Antibody substitutions at the surface of a DksA C4-type domain-containing protein

A tryptophan in a loop, flanked by helices, is the most distinctive residue of this site on a DksA C4-type domain-containing protein from Actinomycetes. The binder is an antibody Fv.

Target sequence: MHVPEQIPDHLDFVGRGWHPLLTRLHEQLVAVSPSYSVQQVKEKYGTLRIHLYTGMLRHLNLGNTDWPDPDQAARYKDEDDAARALVHAAEQESARTCEACGNPGVPRDRAWIKTLCDDCAGHR

Starting design: VH: QVQLVQSGAEVKKPGSSVKVSCKASGYTSEIAYVSWVRQAPGQGLEYLGIILTFPGAANYNEKFKGRVTITADKSTSTAYMELSSLRSEDTAVYYCAREEITSSSAPEPELVWGQGTMVTVSS VL: DVVMTQSPLSLPVTLGQPASISCRSSQSLVDSNGRTLFYWFQQRPGQSPRRLIYKVSNLDSGVPDRFSGSGSGTDFTLKISRVEAEDVGVYYCMQSLGGQSTFGQGTKLEIK

Here is the predicted structure of the unmutated complex.
């Protein structure tokens, strides 16, 4: 059985404040790329960084040796473009969302740049 | 409009290698097929191979037994074809052709050709 | 290897008359998705090749409607309903199964 590792399997790599937006992203991704898998989900410089295997990259990365014809390549491009747009929107939202609690937040310039709300920035 | 400009003519000795460039300019898609075809003087067309510019996967004519390498540089919109262990029968005009990959709902994209690059292999 | 065989190899034609070029493949050109990966190209004297027809019968952009393609399986035909002076050149069929394209030998079309 081939079960792709998707965003719900990767929630623990970031703070709980971002779990709702990642869950929404997953639901949106399944609609455009049902079999997508996660390469990486992490926090970097106060925002989400999400890399996926979708479309063309997933086809080739799974070891498929069949050369894609132009129609197949066009469908993969549509899938990749849709998934990239969803990921980009989620990454932008993370820059305005407290990673700790999920309330509105701003990037904080500390030893490690994090997006936090005022209350969470005040706790150690 | 997309235009393809190939590097200039080359004269090579047997046993050496040649690398021909194919630069796309104008409004271009991020992802394309780029094919390479050659034509010996007075002869027909012979297919060398093809590359998907993303993720850079290439497929080659088996007759060349690993003598051909096709690469692409997305940052410069340039594809390359390198032919090694040159022989006199490799004397030919080398063409690139580009077909952009667009939405599945878009019309069939045009296949655009470079002007050709004459490669002469002589002792 | 898929071998593409064109007939005739030389085709003298009177202006205004029809012309027909045949191409036969050594195996079926239908892919696993039911599409026939067969193409026609034109090369005018001193010019780069130009795709005329893709997937058997579809005219490429800018190709006059006096050109048509037909066929199935292993037998394919390019027709020109009325030959014009600009049609002089060499015509190639091509298959593209599995990204392993091969061309026919070419048919040289000349005006008598």
């Amino acid at each position: 059985m081939h079960v792709p590792e998707q965003i719900p399997d990767h929630l623990d790599f970031v703070g709980r404040g971002w779990h709702p937006l990642l869950t929404r992203l997953h639901e949106q991704l399944v609609a455009v790329s049902p079999s997508y898998s996660v390469q990486q989900v992490k926090e970097k410089y106060g925002t989400l960084r999400i890399h996926l295997y979708t479309g063309m990259l997933r086809h080739l990365n799974l070891g498929n040796t069949d050369w894609p014809d132009p129609d197949q390549a066009a469908r993969y491009k549509d899938e990749d473009d849709a998934a990239r747009a969803l990921v980009h929107a989620a990454e932008q939202e993370s820059a305005r969302t407290c990673e700790a609690c999920g309330n509105p937040g701003v990037p904080r310039d500390r030893a490690w740049i994090k997006t936090l709300c005022d209350d969470c920035a005040g706790h150690r | 409009q997309v235009q393809l400009v190939q590097s200039g003519a080359e004269v090579k000795k047997p046993g050496s290698s040649v690398k021909v460039s194919c630069k796309a300019s104008g409004y271009t898609s991020e992802i394309a097929y780029v094919s390479w075809v050659r034509q010996a003087p007075g002869q027909g067309l012979e297919y060398l191979g093809i590359i998907l510019t993303f993720p850079g996967a290439a497929n080659y004519n088996e007759k060349f037994k690993g003598r051909v390498t096709i690469t692409a540089d997305k940052s410069t919109s340039t594809a390359y074809m390198e032919l090694s262990s040159l022989r006199s029968e490799d004397t030919a005009v080398y063409y690139c052709a580009r077909e952009e990959i667009t939405s599945s709902s878009a019309p069939e994209p045009e296949l655009v050709w470079g002007q050709g690059t004459m490669v002469t292999v002589s002792s | 290897d898929v071998v593409m065989t064109q007939s005739p190899l030389s085709l003298p034609v009177t202006l205004g008359q029809p012309a027909s070029i045949s191409c036969r493949s050594s195996q079926s050109l239908v892919d696993s998705n039911g599409r026939t990966l067969f193409y026609w190209f034109q090369q005018r004297p001193g010019q780069s090749p130009r795709r005329l027809i893709y997937k058997v019968s579809n005219l490429d952009s800018g190709v006059p409607d006096r050109f048509s393609g037909s066929g199935s399986g292993t037998d394919f035909t390019l027709k020109i309903s009325r030959v014009e002076a600009e049609d002089v050149g060499v015509y190639y069929c091509m298959q593209s199964l599995g990204g392993q394209s091969t061309f026919g030998q070419g048919t040289k079309l000349e005006i008598k």

Antibody residues carry H: for the heavy chain or L: for the light, and target residues have no prefix. Numbering is sequential along each chain. The tryptophan, W67, forms a nonpolar surface with M56, L57 and L60, while the stretch that follows it is rich in charge, including D69, D71, K77, D78, D80 and R84. All structures and binding changes here are predictions of a computational model, not measurements. Each step makes a substitution in the parent, the best design up to that point.

Step 1. H:A57K, in CDR-H2, is predicted to be damaging. The alanine only grazes L60 and W67, and with lysine there the antibody cannot be placed confidently on the target. A long, charged side chain probably fits poorly beside these nonpolar residues. The starting design remains the parent.

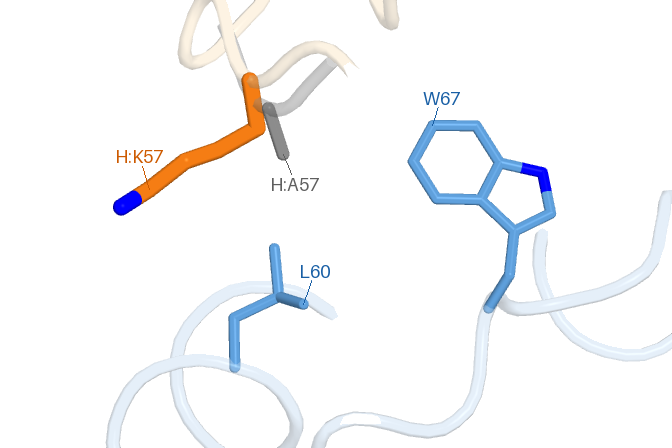
H:A57K overlaid on the parent's pose, with the old side chain in gray, the new one in orange, and target residues L60 and W67 in blue. Only one of the repeated predictions is pictured each time, with dashes for its possible hydrogen bonds; the text follows the consensus of the predictions, so the two can differ.

Step 2. With H:S103R, in CDR-H3, predicted binding is weaker. The serine makes only light contact with A74 and D78. Arginine might seem a good partner for the nearby aspartate, but the variant has no reliable pose to support such a pairing. The loop may need a small residue here, and serine stays.

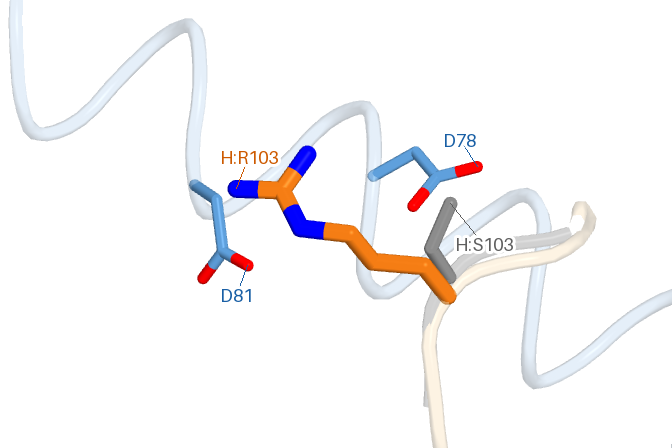
H:S103R, shown with target residues D78 and D81.

Step 3. The CDR-L1 substitution L:R35I weakens predicted binding. The arginine forms salt bridges with D69 and D71 and rests against D71, although it also lies near the positive R75. Isoleucine removes attraction and repulsion alike, and the binding geometry becomes uncertain. The salt bridges appear to be worth more than the repulsion costs, so arginine is kept.

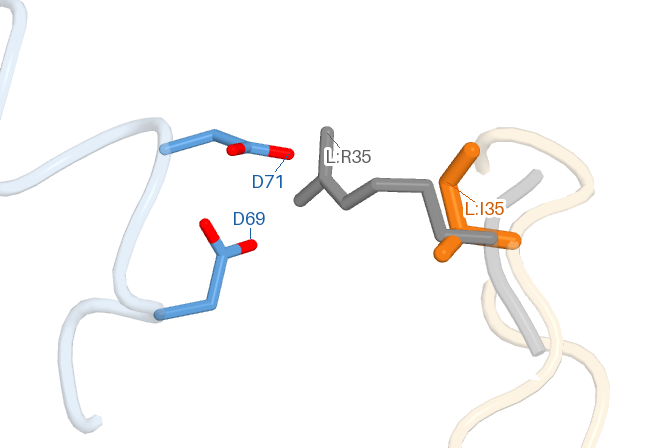
L:R35I overlaid on the parent's pose, beside target residues D69 and D71.

Step 4. Predicted binding is weaker after H:N59S, in CDR-H2. The asparagine lies against W67, and the shorter serine may fail to reach the ring, though the variant's pose is too uncertain to confirm this. The parent is unchanged.

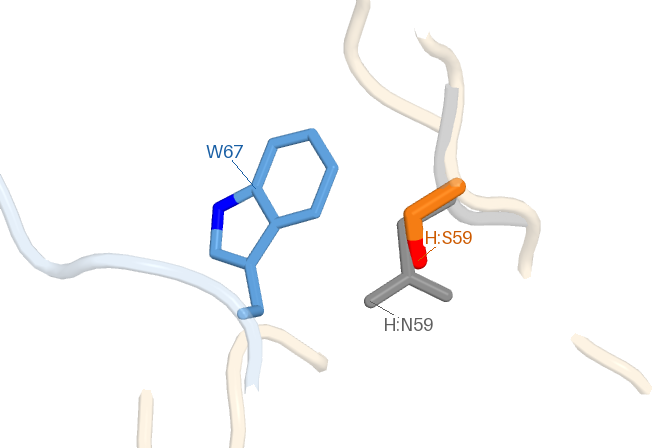
H:N59S superimposed on the parent's pose, with target residue W67.

Step 5. L:R35F is predicted to be damaging. Phenylalanine offers a broad packing surface but cannot replace the salt bridges to D69 and D71, and no dependable pose emerges. Since both an aliphatic and an aromatic replacement fare worse, the likely requirement is positive charge, and arginine remains.

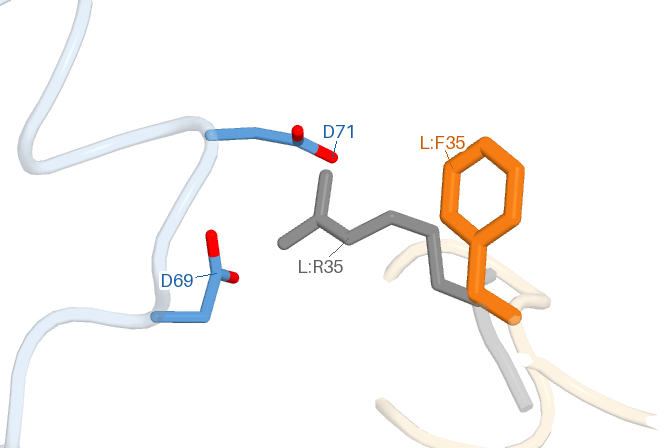
L:R35F superimposed on the parent's pose, with target residues D69 and D71.

Step 6. H:N59D gives weaker predicted binding and is set aside. Aspartate has nearly the shape of the asparagine that contacts W67, yet the complex is no longer modelled with confidence. Taken with the serine variant, this suggests that the position needs both the reach and the neutrality of the amide.

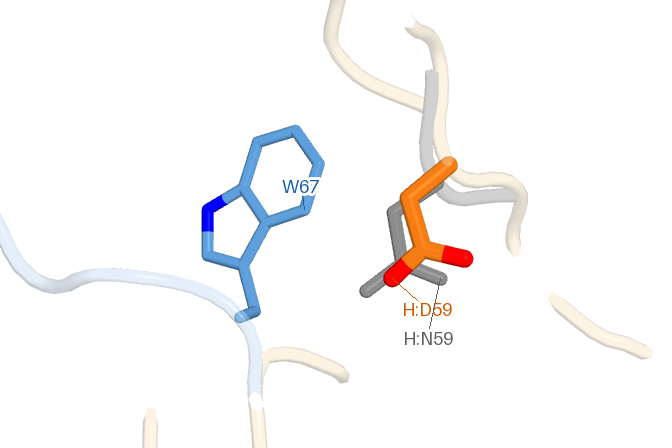
H:N59D laid over the parent's pose, next to target residue W67.

Step 7. In CDR-H3, H:T102Q is predicted to be damaging. Threonine only brushes A74 and K77, and the glutamine variant has no trustworthy pose, so contacts explain little. Threonine branches at its beta carbon, which restricts the backbone, and the unbranched glutamine may support the loop less well. The parent stands.

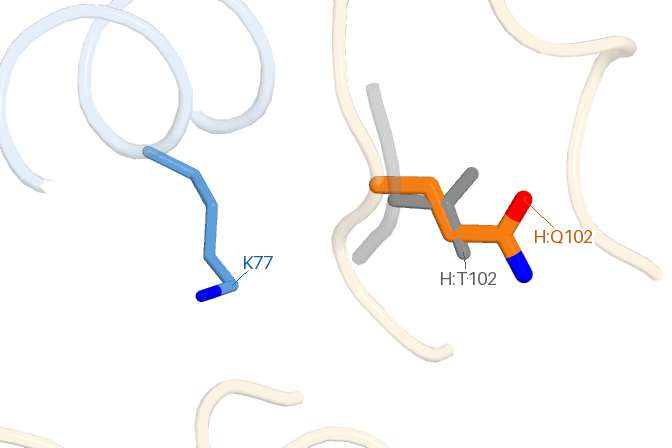
H:T102Q, shown with target residue K77.

Step 8. H:L52K, in CDR-H2, makes predicted binding weaker. Leucine nestles against M56 and W67, whereas the lysine variant cannot be positioned reliably. Burying a charge against a thioether and an indole would mean shedding water without gaining a counterion, a plausible reason for the loss. Leucine is retained.

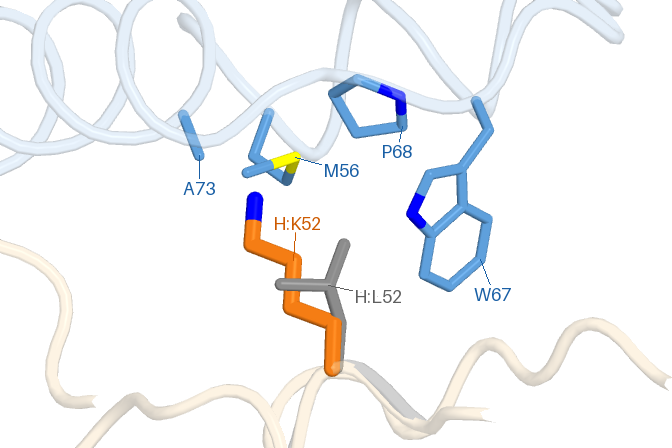
H:L52K laid over the parent's pose, among target residues M56, W67, P68 and A73.

Step 9. For H:S103P, predicted binding is weaker, and serine is again kept. Its slight contacts with A74 and D78 give way to an uncertain pose. Proline constrains the backbone and arginine adds bulk and charge, so both may disturb a loop shape that serine allows.

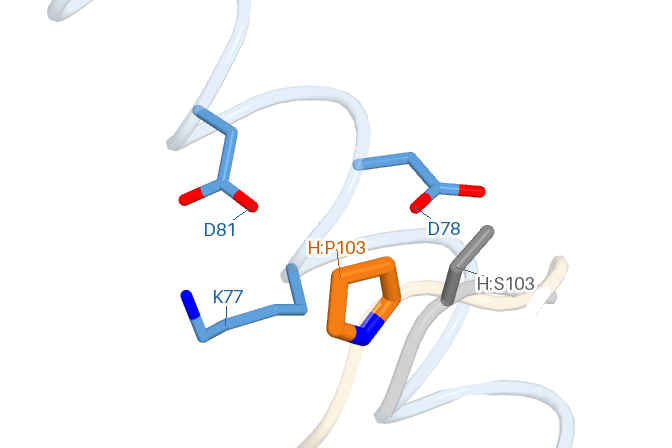
H:S103P, shown with target residues K77, D78 and D81.

Step 10. H:T102I is predicted to be advantageous. The isoleucine itself only skims K77 and gives up threonine's faint contact with A74, but its neighbour H:I101 now packs against A74. Elsewhere, H:E30 comes close to the similarly charged D81. Unlike glutamine, isoleucine preserves beta branching, and it may help by settling CDR-H3 against the helix. This variant becomes the parent.

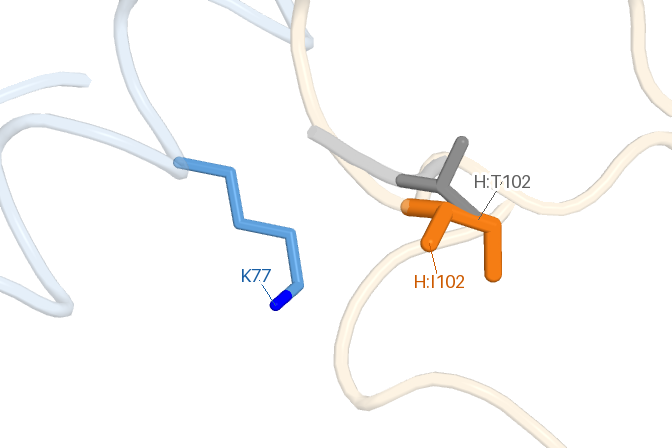
H:T102I, shown with target residue K77.

Step 11. With H:I31Y, in CDR-H1, predicted binding is stronger. Isoleucine contacts only K77, while tyrosine packs against M56, K77, D80 and R84 and hydrogen bonds to D80 and R84. The unfavorable approach of H:E30 to D81 also disappears. A ring with a polar tip seems well suited to a surface that mixes hydrocarbon with charged groups. The tyrosine is carried forward.

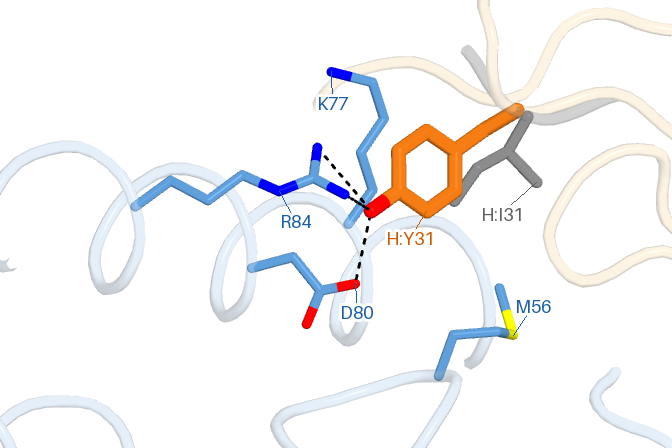
H:I31Y among target residues M56, K77, D80 and R84.

Step 12. L:G99L, in CDR-L3, is predicted to be severely damaging. Leucine packs against W67, which glycine scarcely reaches, and H:A57 and H:I101 gain packing with W67 and P70, respectively. However, H:I50 loses its contact with W67, H:Y31 its hydrogen bond to R84, and H:Y33 its hydrogen bond to the D69 backbone. The added bulk apparently shifts the heavy chain away from more valuable interactions. Glycine stays.

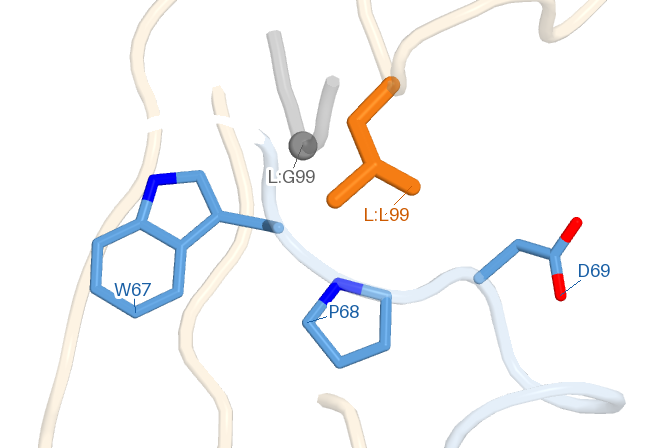
L:G99L beside target residues W67, P68 and D69.

Step 13. Predicted binding is far weaker with H:Y31F. The substitution removes only the hydroxyl that bonds to D80 and R84, yet the antibody can no longer be placed with confidence. Isoleucine supports a pose without any hydroxyl, so the inference is that a large ring suits this charged spot only when it can also hydrogen bond. The parent keeps tyrosine.

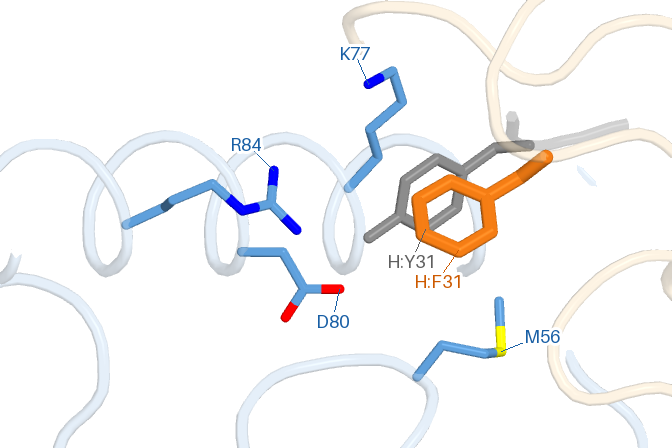
H:Y31F among target residues M56, K77, D80 and R84.

Step 14. H:S104G, in CDR-H3, leaves predicted binding much weaker and is not adopted. Serine lies against A74 and R75 and hydrogen bonds to D78 through both backbone and side chain. Glycine lacks the hydroxyl and makes the backbone more flexible, which together may explain why no convincing pose is found.

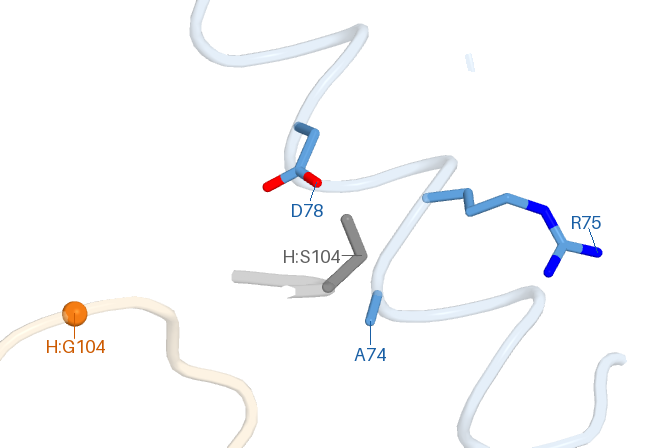
H:S104G overlaid on the parent's pose, with target residues A74, R75 and D78.

Step 15. In CDR-L1, L:D31S is predicted to be advantageous. The aspartate holds a negative charge close to D69, whereas the neutral serine just touches that residue. Nearby, L:N33 gains a hydrogen bond to D69, although H:F54 loses its packing against L57. Relief of repulsion is the likely benefit, and the serine joins the parent.

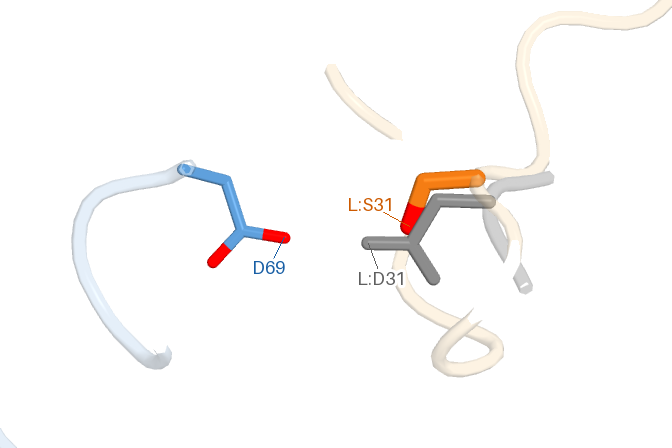
L:D31S beside target residue D69.

Step 16. H:E30D, in CDR-H1, is predicted to be tolerated, with little change either way. Glutamate forms a salt bridge with R84, while the shorter aspartate makes no consistent contact. H:F54 regains its packing against L57, which may offset the loss, or the bridge may simply contribute little. The parent retains glutamate.

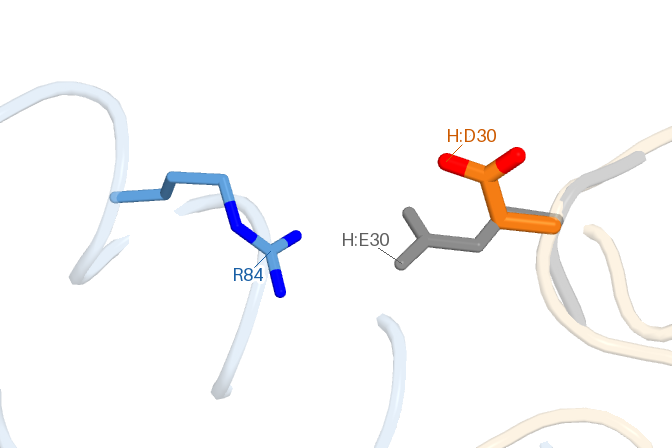
H:E30D beside target residue R84.

Step 17. After L:S31N, predicted binding is essentially unchanged. Asparagine hydrogen bonds to D69, which serine only brushes. L:N33 trades its own bond to D69 for a hydrogen bond and packing with Q72, and L:R35 gains packing against D69. That two neutral residues perform alike suggests that the absence of negative charge matters more than the exact bonding pattern. Serine is kept.

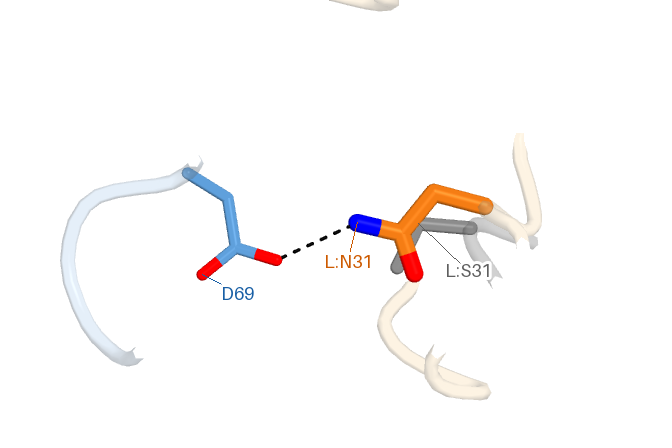
L:S31N beside target residue D69.

The best design overall is H:I31Y/H:T102I/L:D31S, reached in step 15. Its predicted binding is far stronger than that of the starting design, and its interface is modelled with moderate confidence.

Final design: VH: QVQLVQSGAEVKKPGSSVKVSCKASGYTSEYAYVSWVRQAPGQGLEYLGIILTFPGAANYNEKFKGRVTITADKSTSTAYMELSSLRSEDTAVYYCAREEIISSSAPEPELVWGQGTMVTVSS VL: DVVMTQSPLSLPVTLGQPASISCRSSQSLVSSNGRTLFYWFQQRPGQSPRRLIYKVSNLDSGVPDRFSGSGSGTDFTLKISRVEAEDVGVYYCMQSLGGQSTFGQGTKLEIK

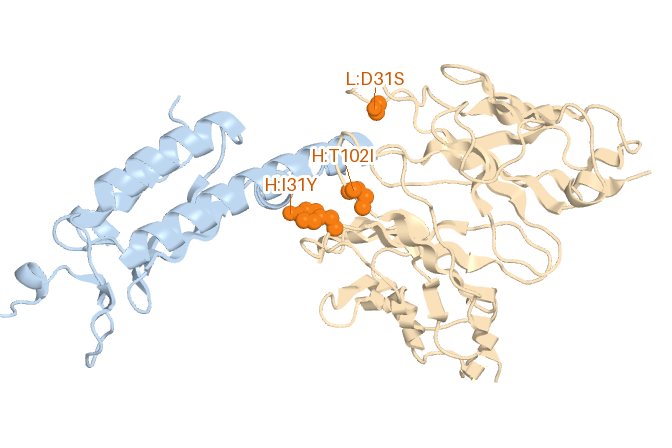
The whole final complex, with the target in pale blue, the binder in pale orange, and the side chains changed by H:I31Y/H:T102I/L:D31S as orange spheres.

Against this target, the predictions favor an uncharged cradle for W67, built from H:Y33, H:I50, H:L52 and H:N59, with H:Y33 also bonding to the target loop's backbone and H:P55 covering L57 and L60. Along the charged helix, they favor tyrosine at H:31 to bond with D80 and R84, and serine at H:104 to bond with D78. Between these, H:I101 supplies nonpolar packing, best supported by a nonpolar, beta-branched residue at H:102 and a serine at H:103. Opposite the acidic D69 and D71, the preferred light chain is positive or neutral and polar: L:R35 and L:K55 pair with D71, L:N33 bonds to D69, and L:31 takes serine or asparagine.

The predictions disfavor charged residues around W67, a shorter side chain at H:59, bulk at L:99, an acid at L:31, nonpolar replacements for L:R35, and removal of the hydroxyl from H:Y31 or H:S104.